Designing an antibody against the epsilon chain of Mycobacterium tuberculosis ATP synthase

An asparagine on a strand of the target is touched by both chains of the starting antibody Fv, through packing and hydrogen bonds. The rest of the site mixes charged residues with a hydrophobic surface of valines, a leucine and a phenylalanine. The target is the ATP synthase epsilon chain of Mycobacterium tuberculosis. All structures and outcomes here are computational estimates, and none has been measured.

Target sequence: AELNVEIVAVDRNIWSGTAKFLFTRTTVGEIGILPRHIPLVAQLVDDAMVRVEREGEKDLRIAVDGGFLSVTEEGVSILAESAEFESEIDEAAAKQDSESDDPRIAARGRARLRAVGAID

Starting antibody: VH: QVQLQESGPGLVKPSQTLSLTCSFSGFSSFDILYGFGWIRQPSGKGLEWLAYILHPDLTLYNPSLKSRLTISKDTSKNQVSLKITSVTAADTAVYFCARVRLLTAYYWGQGTLVTVSS VL: DIQMTQSTSSLSASVGDRVTITCRASQRIGIFLAWYQQKPGKAVKLLIYYASNLHSGVPSRFSGSGSGTDYTLTISSLQQEDFATYFCQQTDRAPFTFGQGTKLEIK

Backbone model:
């Protein structure tokens, strides 16, 4: 069985495809979504990273800003204010941002560091 | 059943503000990827995307109209509104509201004609 | 901005014909393309989303294909009710631009 995944930012479609598993962190805890998961809606943490595991392919890792997660019988969807693939991230810039006095910039930096695997 | 109905002034004079309202019903999904939008079509011409409003209050505007656009939603009235300031003859068009998912207009209203004329 | 080009503005065909309408993006948009049908006095209808997915209720004679920059909408056996103007739209990233349309006239 496969999980349908749709990830959308306000100004662009990010990714649509099938996966075996999706993992992320919500305001009430970490969550993993398998095919046929029960319905839910959740807000992602400010420094969220979304991991999409696919059959026979490298995991997708996506830094998400301002995200919401929705699970239905048909799959899982994420809507975000912005999102960046691991491959789009400058790790040095993300590290600098993570040390910012501005909480929004710091959270975005941590999300990007998680996406590239530099933290947690 | 999804229903969308546009309401507008019909005729607007140049330099005034154009206000449009879309009444919606028949939506039972709380899918966060659903939103609303406005698209317009001048007579005999192509379609032009104007604005989206997505859950909860995420808005996006066509930069070609710059800051002249404001989209808003009033869930208590089941309405979405669009305002266009400082209109000119170039704003004469049929205006459509749409139910949007995946940044795609899944359901459209029949449209309302707005003419900008002195 | 991504410009969408439908090189044919008008074409004529007979009932039963196979009809192909093309659309080209000025930049790579992957699968993020939609096709719409517009008839005078009627609400615009979504036909195809994500380049090839048929929207619910759309007849199976409609199909879409393409990836990258070149896309086609195909009507496998044209029916009387298919007289309309067809638009493509890129849905990859804002501004979400449309092609200029292809008017299909039934002979």
């Amino acid at each position: 069985a496969e999980l349908n995944v749709e990830i959308v930012a306000v100004d662009r479609n990010i990714w649509s495809g099938t996966a075996k598993f999706l993992f992320t962190r919500t305001t009430v805890g970490e969550i993993g979504i398998l095919p046929r998961h029960i319905p839910l809606v959740a807000q992602l943490v400010d420094d969220a990273m979304v991991r999409v595991e696919r059959e026979g392919e490298k995991d997708l890792r996506i830094a998400v800003d301002g995200g919401f997660l929705s699970v239905t019988e048909e799959g899982v969807s994420i809507l975000a204010e912005s999102a960046e693939f691991e491959s789009e991230i400058d790790e040095a810039a993300a590290k600098q941002d993570s040390e910012s006095d501005d909480p929004r910039i710091a959270a975005r930096g941590r999300a990007r560091l998680r996406a590239v695997g530099a933290i947690d | 059943q999804v229903q969308l109905q546009e309401s507008g002034p019909g005729l607007v004079k140049p330099s005034q503000t154009l206000s449009l309202t879309c009444s919606f019903s028949g939506f039972s999904s709380f899918d966060i990827l659903y939103g609303f939008g406005w698209i317009r079509q001048p007579s005999g011409k192509g379609l032009e995307w104007l604005a989206y409003i997505l859950h909860p209050d995420l808005t996006l505007y066509n930069p070609s109209l710059k800051s002249r656009l404001t989209i808003s939603k009033d869930t208590s009235k089941n309405q979405v509104s669009l305002k266009i300031t400082s209109v000119t003859a170039a704003d004469t068009a049929v205006y459509f509201c749409a139910r949007v998912r995946l940044l795609t207009a899944y359901y459209w209203g029949q449209g309302t004609l707005v003419t900008v004329s002195s | 901005d991504i410009q969408m080009t439908q090189s044919t503005s008008s074409l004529s065909a007979s009932v039963g014909d196979r009809v192909t309408i093309t659309c080209r993006a000025s930049q790579r948009i992957g699968i993020f393309l939609a096709w719409y049908q517009q008839k005078p006095g009627k609400a615009v209808k979504l036909l195809i989303y994500y380049a090839s997915n048929l929207h619910s209720g759309v007849p199976s004679r409609f199909s879409g294909s393409g990836s990258g920059t070149d896309y086609t909408l195909t009507i496998s056996s044209l029916q009387q009710e298919d007289f309309a103007t067809y638009f493509c739209q890129q849905t990859d990233r804002a501004p979400f631009t449309f092609g200029q349309g292809t008017k299909l006239e039934i002979k």

Numbering runs sequentially along each chain, without an antibody scheme. The asparagine is target Asn13. At the start, the light chain holds it along with target Asp11, Arg12 and Ser16. The heavy chain covers target Val8, Val10, Val41, Phe68 and Leu79, and heavy-chain Arg101 forms a salt bridge with target Glu6. Each mutant is built from, and compared with, the best design so far, called the parent sequence.

The first mutant pairs heavy-chain Leu54→Phe with light-chain Asp92→Asn. The leucine, in CDR-H2, rests on target Val10 and Leu79, while the aspartate, in CDR-L3, bonds backbone to backbone with target Asn13. The pair comes out behind in the prediction and is dropped. Both new residues keep those contacts, but heavy-chain Arg101 loses its salt bridge and heavy-chain Leu103 leaves target Asn13, so the cost may be indirect.

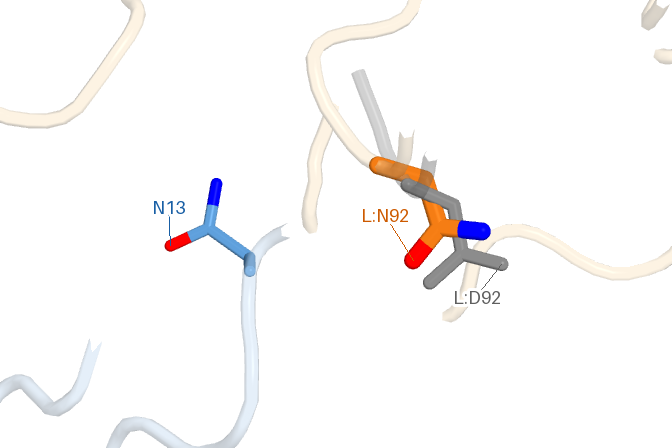
Light-chain Asp92→Asn beside target Asn13, with the old side chain gray, the new one orange and the target blue. Only one of the repeated predictions is pictured each time, with dashes for its possible hydrogen bonds; the text goes by what most predictions agree on, which may be fewer bonds.

Heavy-chain Leu54→Phe returns with light-chain Phe32→Tyr and Asn53→Arg. Phe32, in CDR-L1, lies against target Asn13, and Asn53 has no steady contact. This mutant comes out ahead and becomes the parent sequence. Tyr32 keeps the ring contact and adds hydrogen bonds to the side chain and backbone of target Ser16, while Phe54 covers the same residues as the leucine and Arg53 gains no partner. The new hydroxyl may help, but its share of the gain cannot be separated out.

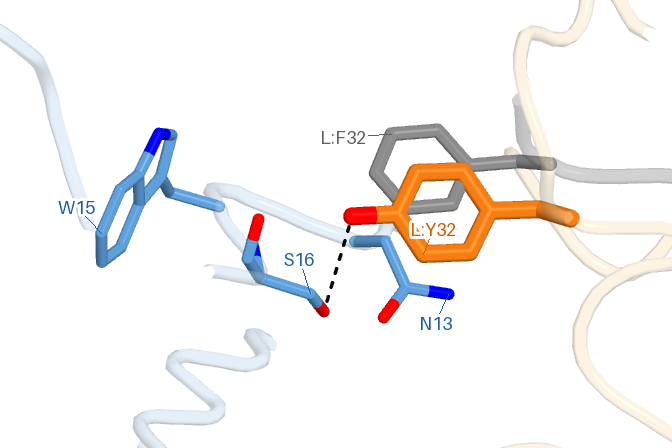
Light-chain Phe32→Tyr with target Asn13, Trp15 and Ser16.

Next come heavy-chain Pro56→Tyr and Leu103→Asn, with light-chain Tyr32→Ile. Pro56 grazes target Phe68, Leu103 in CDR-H3 sits against target Val8, Val10 and Arg12, and Tyr32 holds target Asn13 and Ser16. The prediction puts this mutant far behind. The antibody cannot be placed reliably, so there are no new contacts to read. Removing a hydrophobic side chain and an aromatic ring together may leave too little packing.

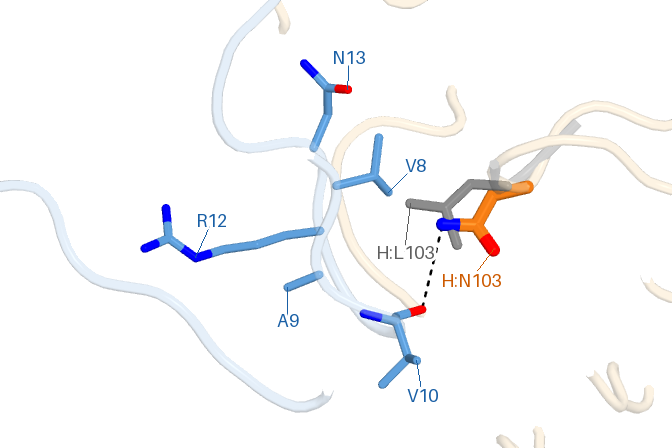
Heavy-chain Leu103→Asn with target Val8, Val10, Arg12 and Asn13.

Heavy-chain Phe36→Val and light-chain Gly30→Asn alter the first CDR of each chain, at positions with no lasting hold on the target. The mutant comes out slightly ahead, and both mutations are carried forward. Neither new residue makes a steady contact, so the contacts do not explain the small gain.

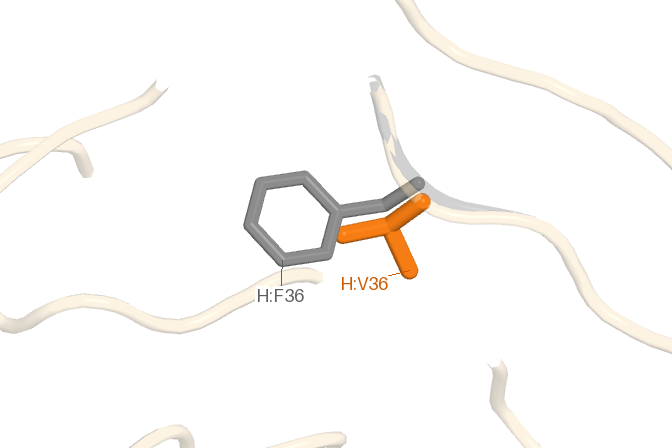
Heavy-chain Phe36→Val, with no target residue near enough to draw.

Another mutant combines heavy-chain Leu33→Asp with light-chain Asp92→Gln and Arg93→His. Leu33 touches target Ser70 and Ser77, Asp92 makes its backbone bond to target Asn13, and Arg93 leans on target Arg12. The result is about level, and the parent sequence stays. Asp33 trades packing for a hydrogen bond to Ser77, Gln92 adds one to the Asn13 backbone, and His93 still meets Arg12. Polar groups must shed water to bond at an interface, which may be why these bonds bring no net gain.

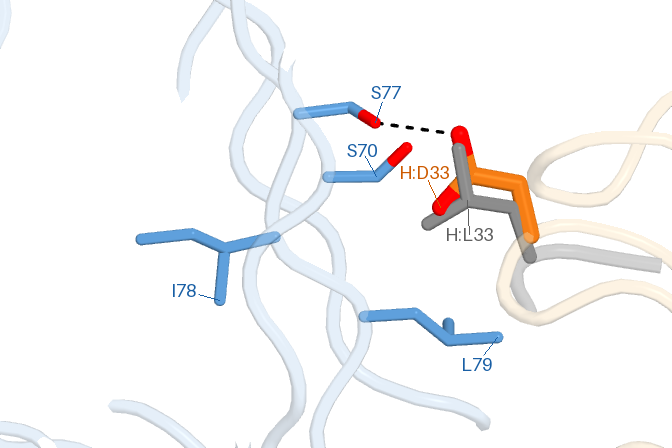
Heavy-chain Leu33→Asp with target Ser70, Ser77, Ile78 and Leu79.

Heavy-chain Leu60→Met and Leu103→Thr are tried with light-chain Asp92→Glu. Leu60 covers target Val10 and Asp11, Leu103 now touches target Val8, Val10, Arg12 and Asn13, and Asp92 bonds to the Asn13 backbone. The prediction hardly moves, and the mutations are not kept. Met60 reaches only Val10, Glu92 preserves the backbone bond, and Thr103 exchanges the leucine's packing for a hydrogen bond to Asn13. That bond may offset the lost hydrophobic contact.

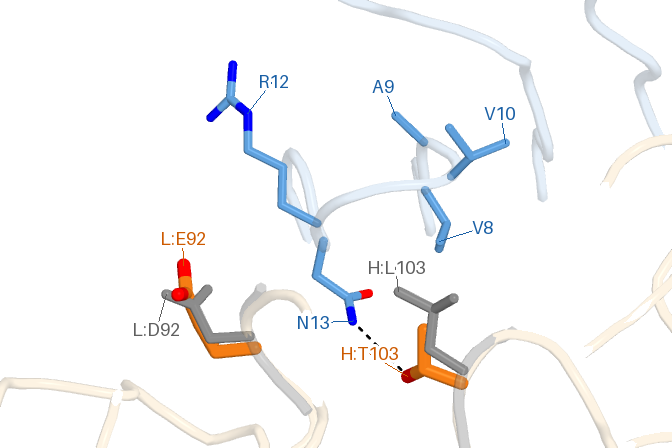
Heavy-chain Leu103→Thr and light-chain Asp92→Glu with target Val8, Val10, Arg12 and Asn13.

The heavy chain then takes Leu33→Phe, Leu60→Ala and Leu102→His. Leu33 lies on target Ser70 and Ser77, Leu60 on target Val10 and Asp11, and Leu102 in CDR-H3 spans target Glu6, Val8 and Leu79. Together they come out behind. Phe33 spreads over more of the target, including Phe68 and Leu79, and Ala60 keeps both partners, but His102 makes only a hydrogen bond to Glu6. Light-chain Tyr32 also loses its bond to the side chain of target Ser16. The lost packing at position 102 is a plausible cause, though the bulky Phe33 could also disturb its neighbours.

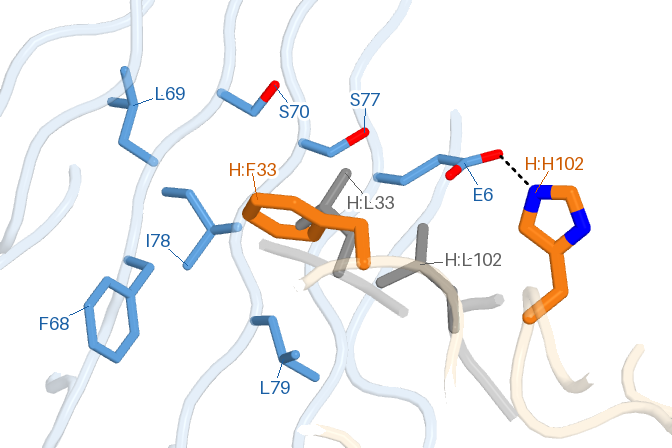
Heavy-chain Leu33→Phe and Leu102→His with target Glu6, Phe68, Ser70, Ser77 and Leu79.

Heavy-chain Pro56→Ala changes a contact with target Phe68, while light-chain Tyr32→Phe removes the hydroxyl that bonds to target Ser16. This mutant roughly ties with the parent sequence, which is retained. Ala56 still touches Phe68, and Phe32 lies against target Asn13, Trp15 and Ser16 without hydrogen bonds. The ring may therefore matter more than the hydroxyl, a caution against crediting the earlier gain to tyrosine alone.

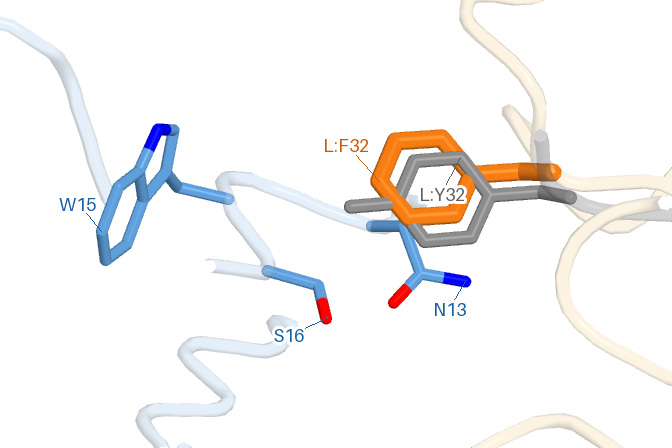
Light-chain Tyr32→Phe with target Asn13, Trp15 and Ser16.

Heavy-chain Leu103→Asn is now joined by light-chain Tyr32→Phe and Tyr50→Ser. Leu103 covers target Val8, Val10, Arg12 and Asn13, Tyr32 holds target Asn13 and Ser16, and Tyr50 in CDR-L2 both touches and hydrogen-bonds to target Glu6. In the prediction the mutant falls far behind, and no trustworthy arrangement of the complex emerges. Since Phe32 is tolerated in the previous mutant, suspicion falls on Asn103, common to both unplaceable mutants, and on the much smaller Ser50.

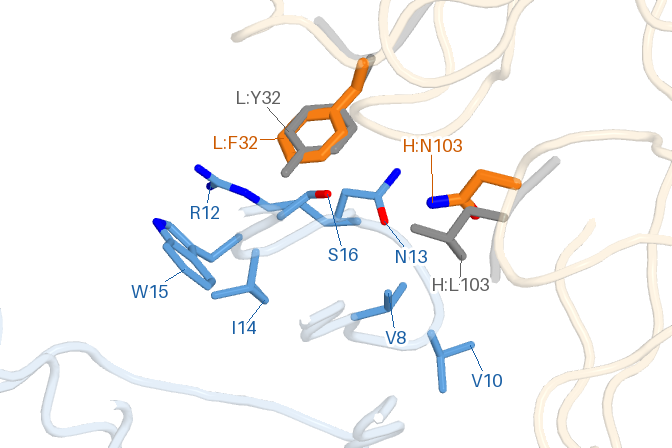
Light-chain Tyr32→Phe and heavy-chain Leu103→Asn with target Val8, Val10 and Arg12 through Ser16.

Light-chain Tyr50→Lys and Thr91→Arg introduce positive charges where the tyrosine engages target Glu6 and the threonine's backbone bonds to target Asn13. The pair comes out far behind. Both new side chains form salt bridges with Glu6, and Arg91 also bonds to Asn13, but heavy-chain Arg101 loses its own bridge and heavy-chain Leu102 leaves target Leu79. The added charges probably compete for a carboxylate that already has a partner.

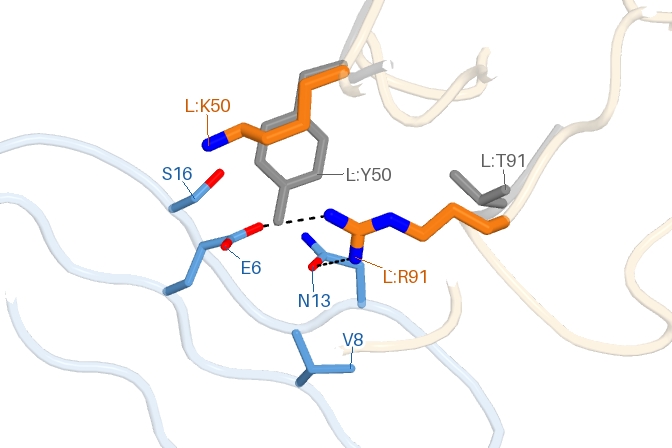
Light-chain Tyr50→Lys and Thr91→Arg with target Glu6, Val8, Asn13 and Ser16.

Heavy-chain Phe30→Asp accompanies heavy-chain Leu60→Ala. Phe30, in CDR-H1, has no regular partner on the target, and Leu60, in CDR-H2, touches target Val10 and Asp11. The prediction places this mutant ahead, making it the parent sequence. Ala60 keeps only Val10, Asp30 makes no steady contact, and heavy-chain His55 gains contact with target Phe68. A smaller side chain may leave the charged Asp11 better exposed to water. However, Ala60 also occurs in a mutant that falls behind, and Asp30 could contribute in ways the contacts do not show.

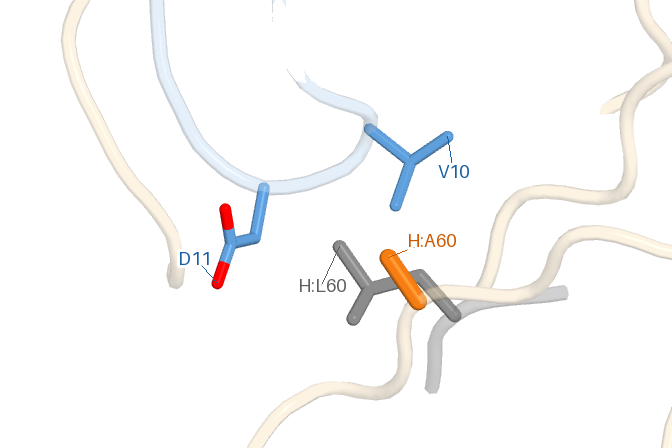
Heavy-chain Leu60→Ala with target Val10 and Asp11.

The next mutant carries heavy-chain His55→Val and Leu103→Gln, with light-chain Ala94→Asn. His55 rests on target Phe68, Leu103 on target Val8, Val10, Arg12 and Asn13, and Ala94 touches target Asp11 and bonds to its backbone. It comes out behind. Val55 scarcely reaches Phe68, and Gln103 keeps only the Val8 packing while bonding to the backbone of target Ala9 and Val10. Asn94 adds a hydrogen bond to Asp11. The extra polar bonds apparently fail to repay the lost packing.

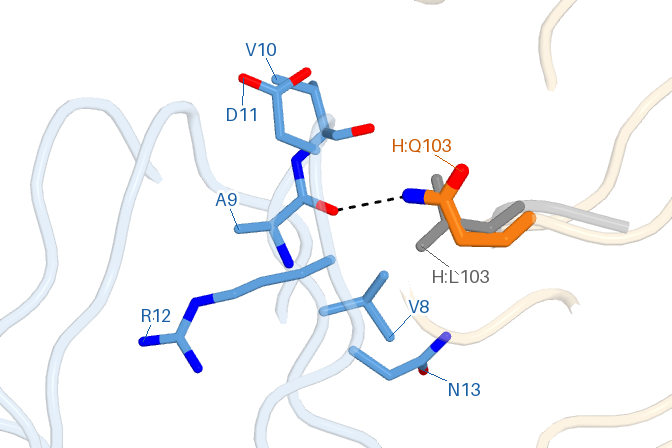
Heavy-chain Leu103→Gln with target Val8 through Asn13.

Heavy-chain His55→Ile and Pro56→Lys replace neighbouring CDR-H2 residues that lie on target Phe68. The prediction is about even, leaving the parent sequence in place. Both replacements still meet the ring, and heavy-chain Leu58 joins them. Phe68 seems to accept varied carbon surfaces, probably including the long stem of lysine.

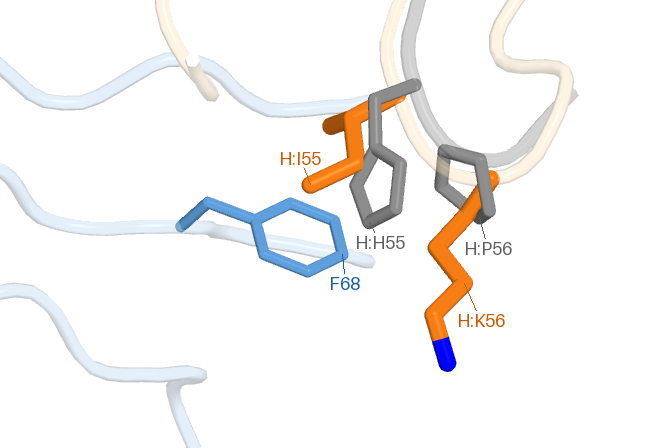
Heavy-chain His55→Ile and Pro56→Lys with target Phe68.

Heavy-chain His55→Ile is also paired with light-chain Asp92→Asn, changing residues that meet target Phe68 and Asn13 respectively. This mutant comes out roughly level and is not adopted. Ile55 keeps the ring contact and Asn92 the backbone bond. A bond made by main-chain atoms needs no particular side chain, which may explain why Gln, Glu and Asn at position 92 all appear in level mutants.

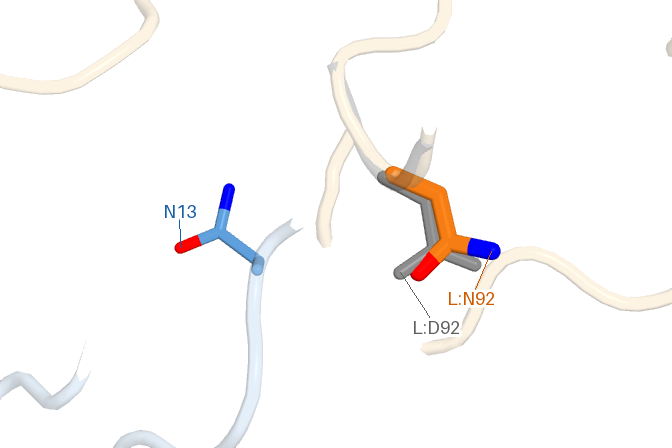
Light-chain Asp92→Asn with target Asn13.

Heavy-chain Pro56→Asn and Thr104→Ile change a residue on target Phe68 and a CDR-H3 residue without steady contact. The mutant slips slightly behind in the prediction. Asn56 still touches Phe68, and Ile104 finds no partner. Elsewhere, packing is lost between heavy-chain Ala60 and target Val10, heavy-chain Leu103 and target Asn13, and light-chain Ala94 and target Asp11. Heavy-chain Leu33 gains contacts, so the antibody may have shifted a little.

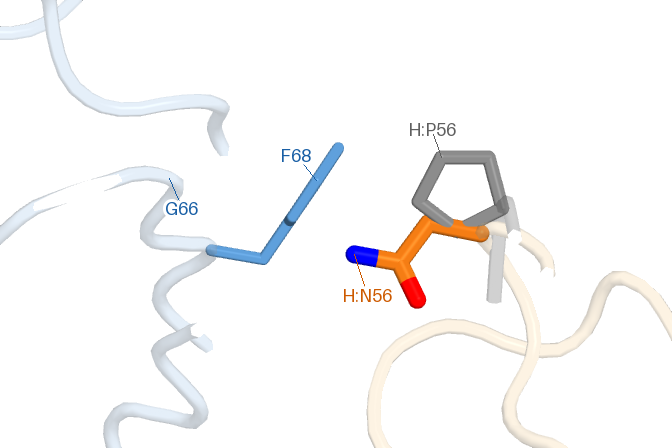
Heavy-chain Pro56→Asn with target Gly66 and Phe68.

Heavy-chain Leu102→Asn comes with light-chain Tyr50→Asn. Both old residues touch target Glu6, and the leucine also covers target Val8 and Leu79. The prediction leaves this mutant behind the parent sequence. Asn102 bonds to Glu6 and keeps Val8 but loses Leu79, Asn50 only brushes target Glu6 and Ser16, and the salt bridge from heavy-chain Arg101 disappears. The larger side chains probably help to hold the arrangement around Glu6 together.

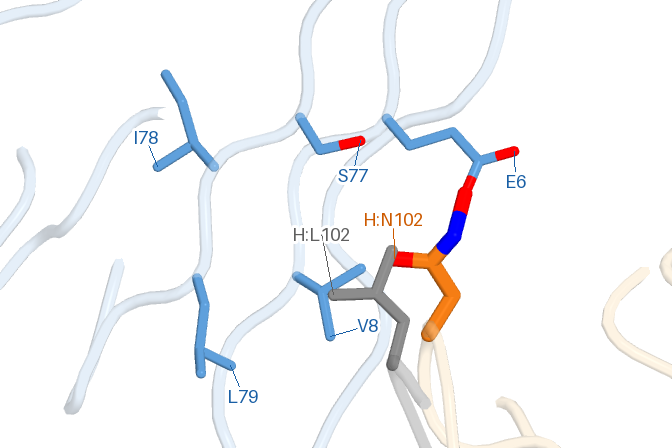
Heavy-chain Leu102→Asn with target Glu6, Val8 and Leu79.

The best design overall carries heavy-chain Phe30→Asp, Phe36→Val, Leu54→Phe and Leu60→Ala, with light-chain Gly30→Asn, Phe32→Tyr and Asn53→Arg. It comes out far ahead of the starting antibody in the prediction, and its interface is modelled with confidence.

Final antibody: VH: QVQLQESGPGLVKPSQTLSLTCSFSGFSSDDILYGVGWIRQPSGKGLEWLAYIFHPDLTAYNPSLKSRLTISKDTSKNQVSLKITSVTAADTAVYFCARVRLLTAYYWGQGTLVTVSS VL: DIQMTQSTSSLSASVGDRVTITCRASQRINIYLAWYQQKPGKAVKLLIYYASRLHSGVPSRFSGSGSGTDYTLTISSLQQEDFATYFCQQTDRAPFTFGQGTKLEIK

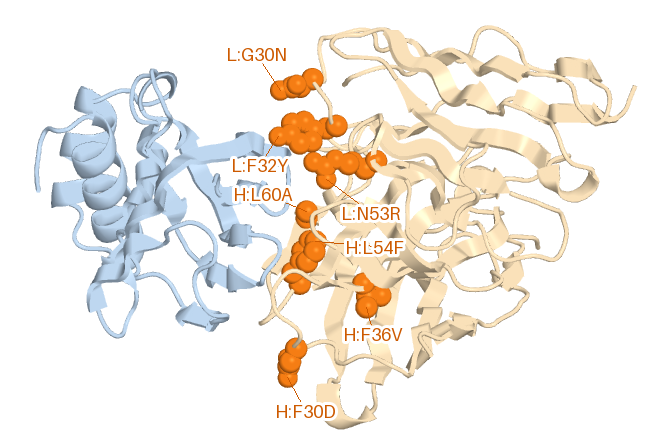
The whole final complex, with the target pale blue, the antibody pale orange and the side chains that differ from the start as orange spheres.

Against this target, the predictions favor hydrophobic cover for target Val8, Val10 and Leu79, supplied by heavy-chain Phe54, Leu102 and Leu103. Mutants with His or Asn at 102, or Asn or Gln at 103, all fall behind, although one with Thr103 holds level. At target Glu6 they favor a single salt bridge from heavy-chain Arg101, with light-chain Tyr50 alongside. Every mutant that loses that bridge or replaces that tyrosine falls behind, including the one that crowds in more positive charge.

Around target Asp11, Asn13 and Ser16, the predictions favor an aromatic ring at light-chain 32 and intact backbone bonds from light-chain 91, 92 and 94. Light-chain 92 and heavy-chain 55 and 56 allow some variety, and alanine suffices at heavy-chain 60. Because the mutations come in groups, these preferences are inferences, but they consistently argue against giving up hydrophobic packing merely to add hydrogen bonds.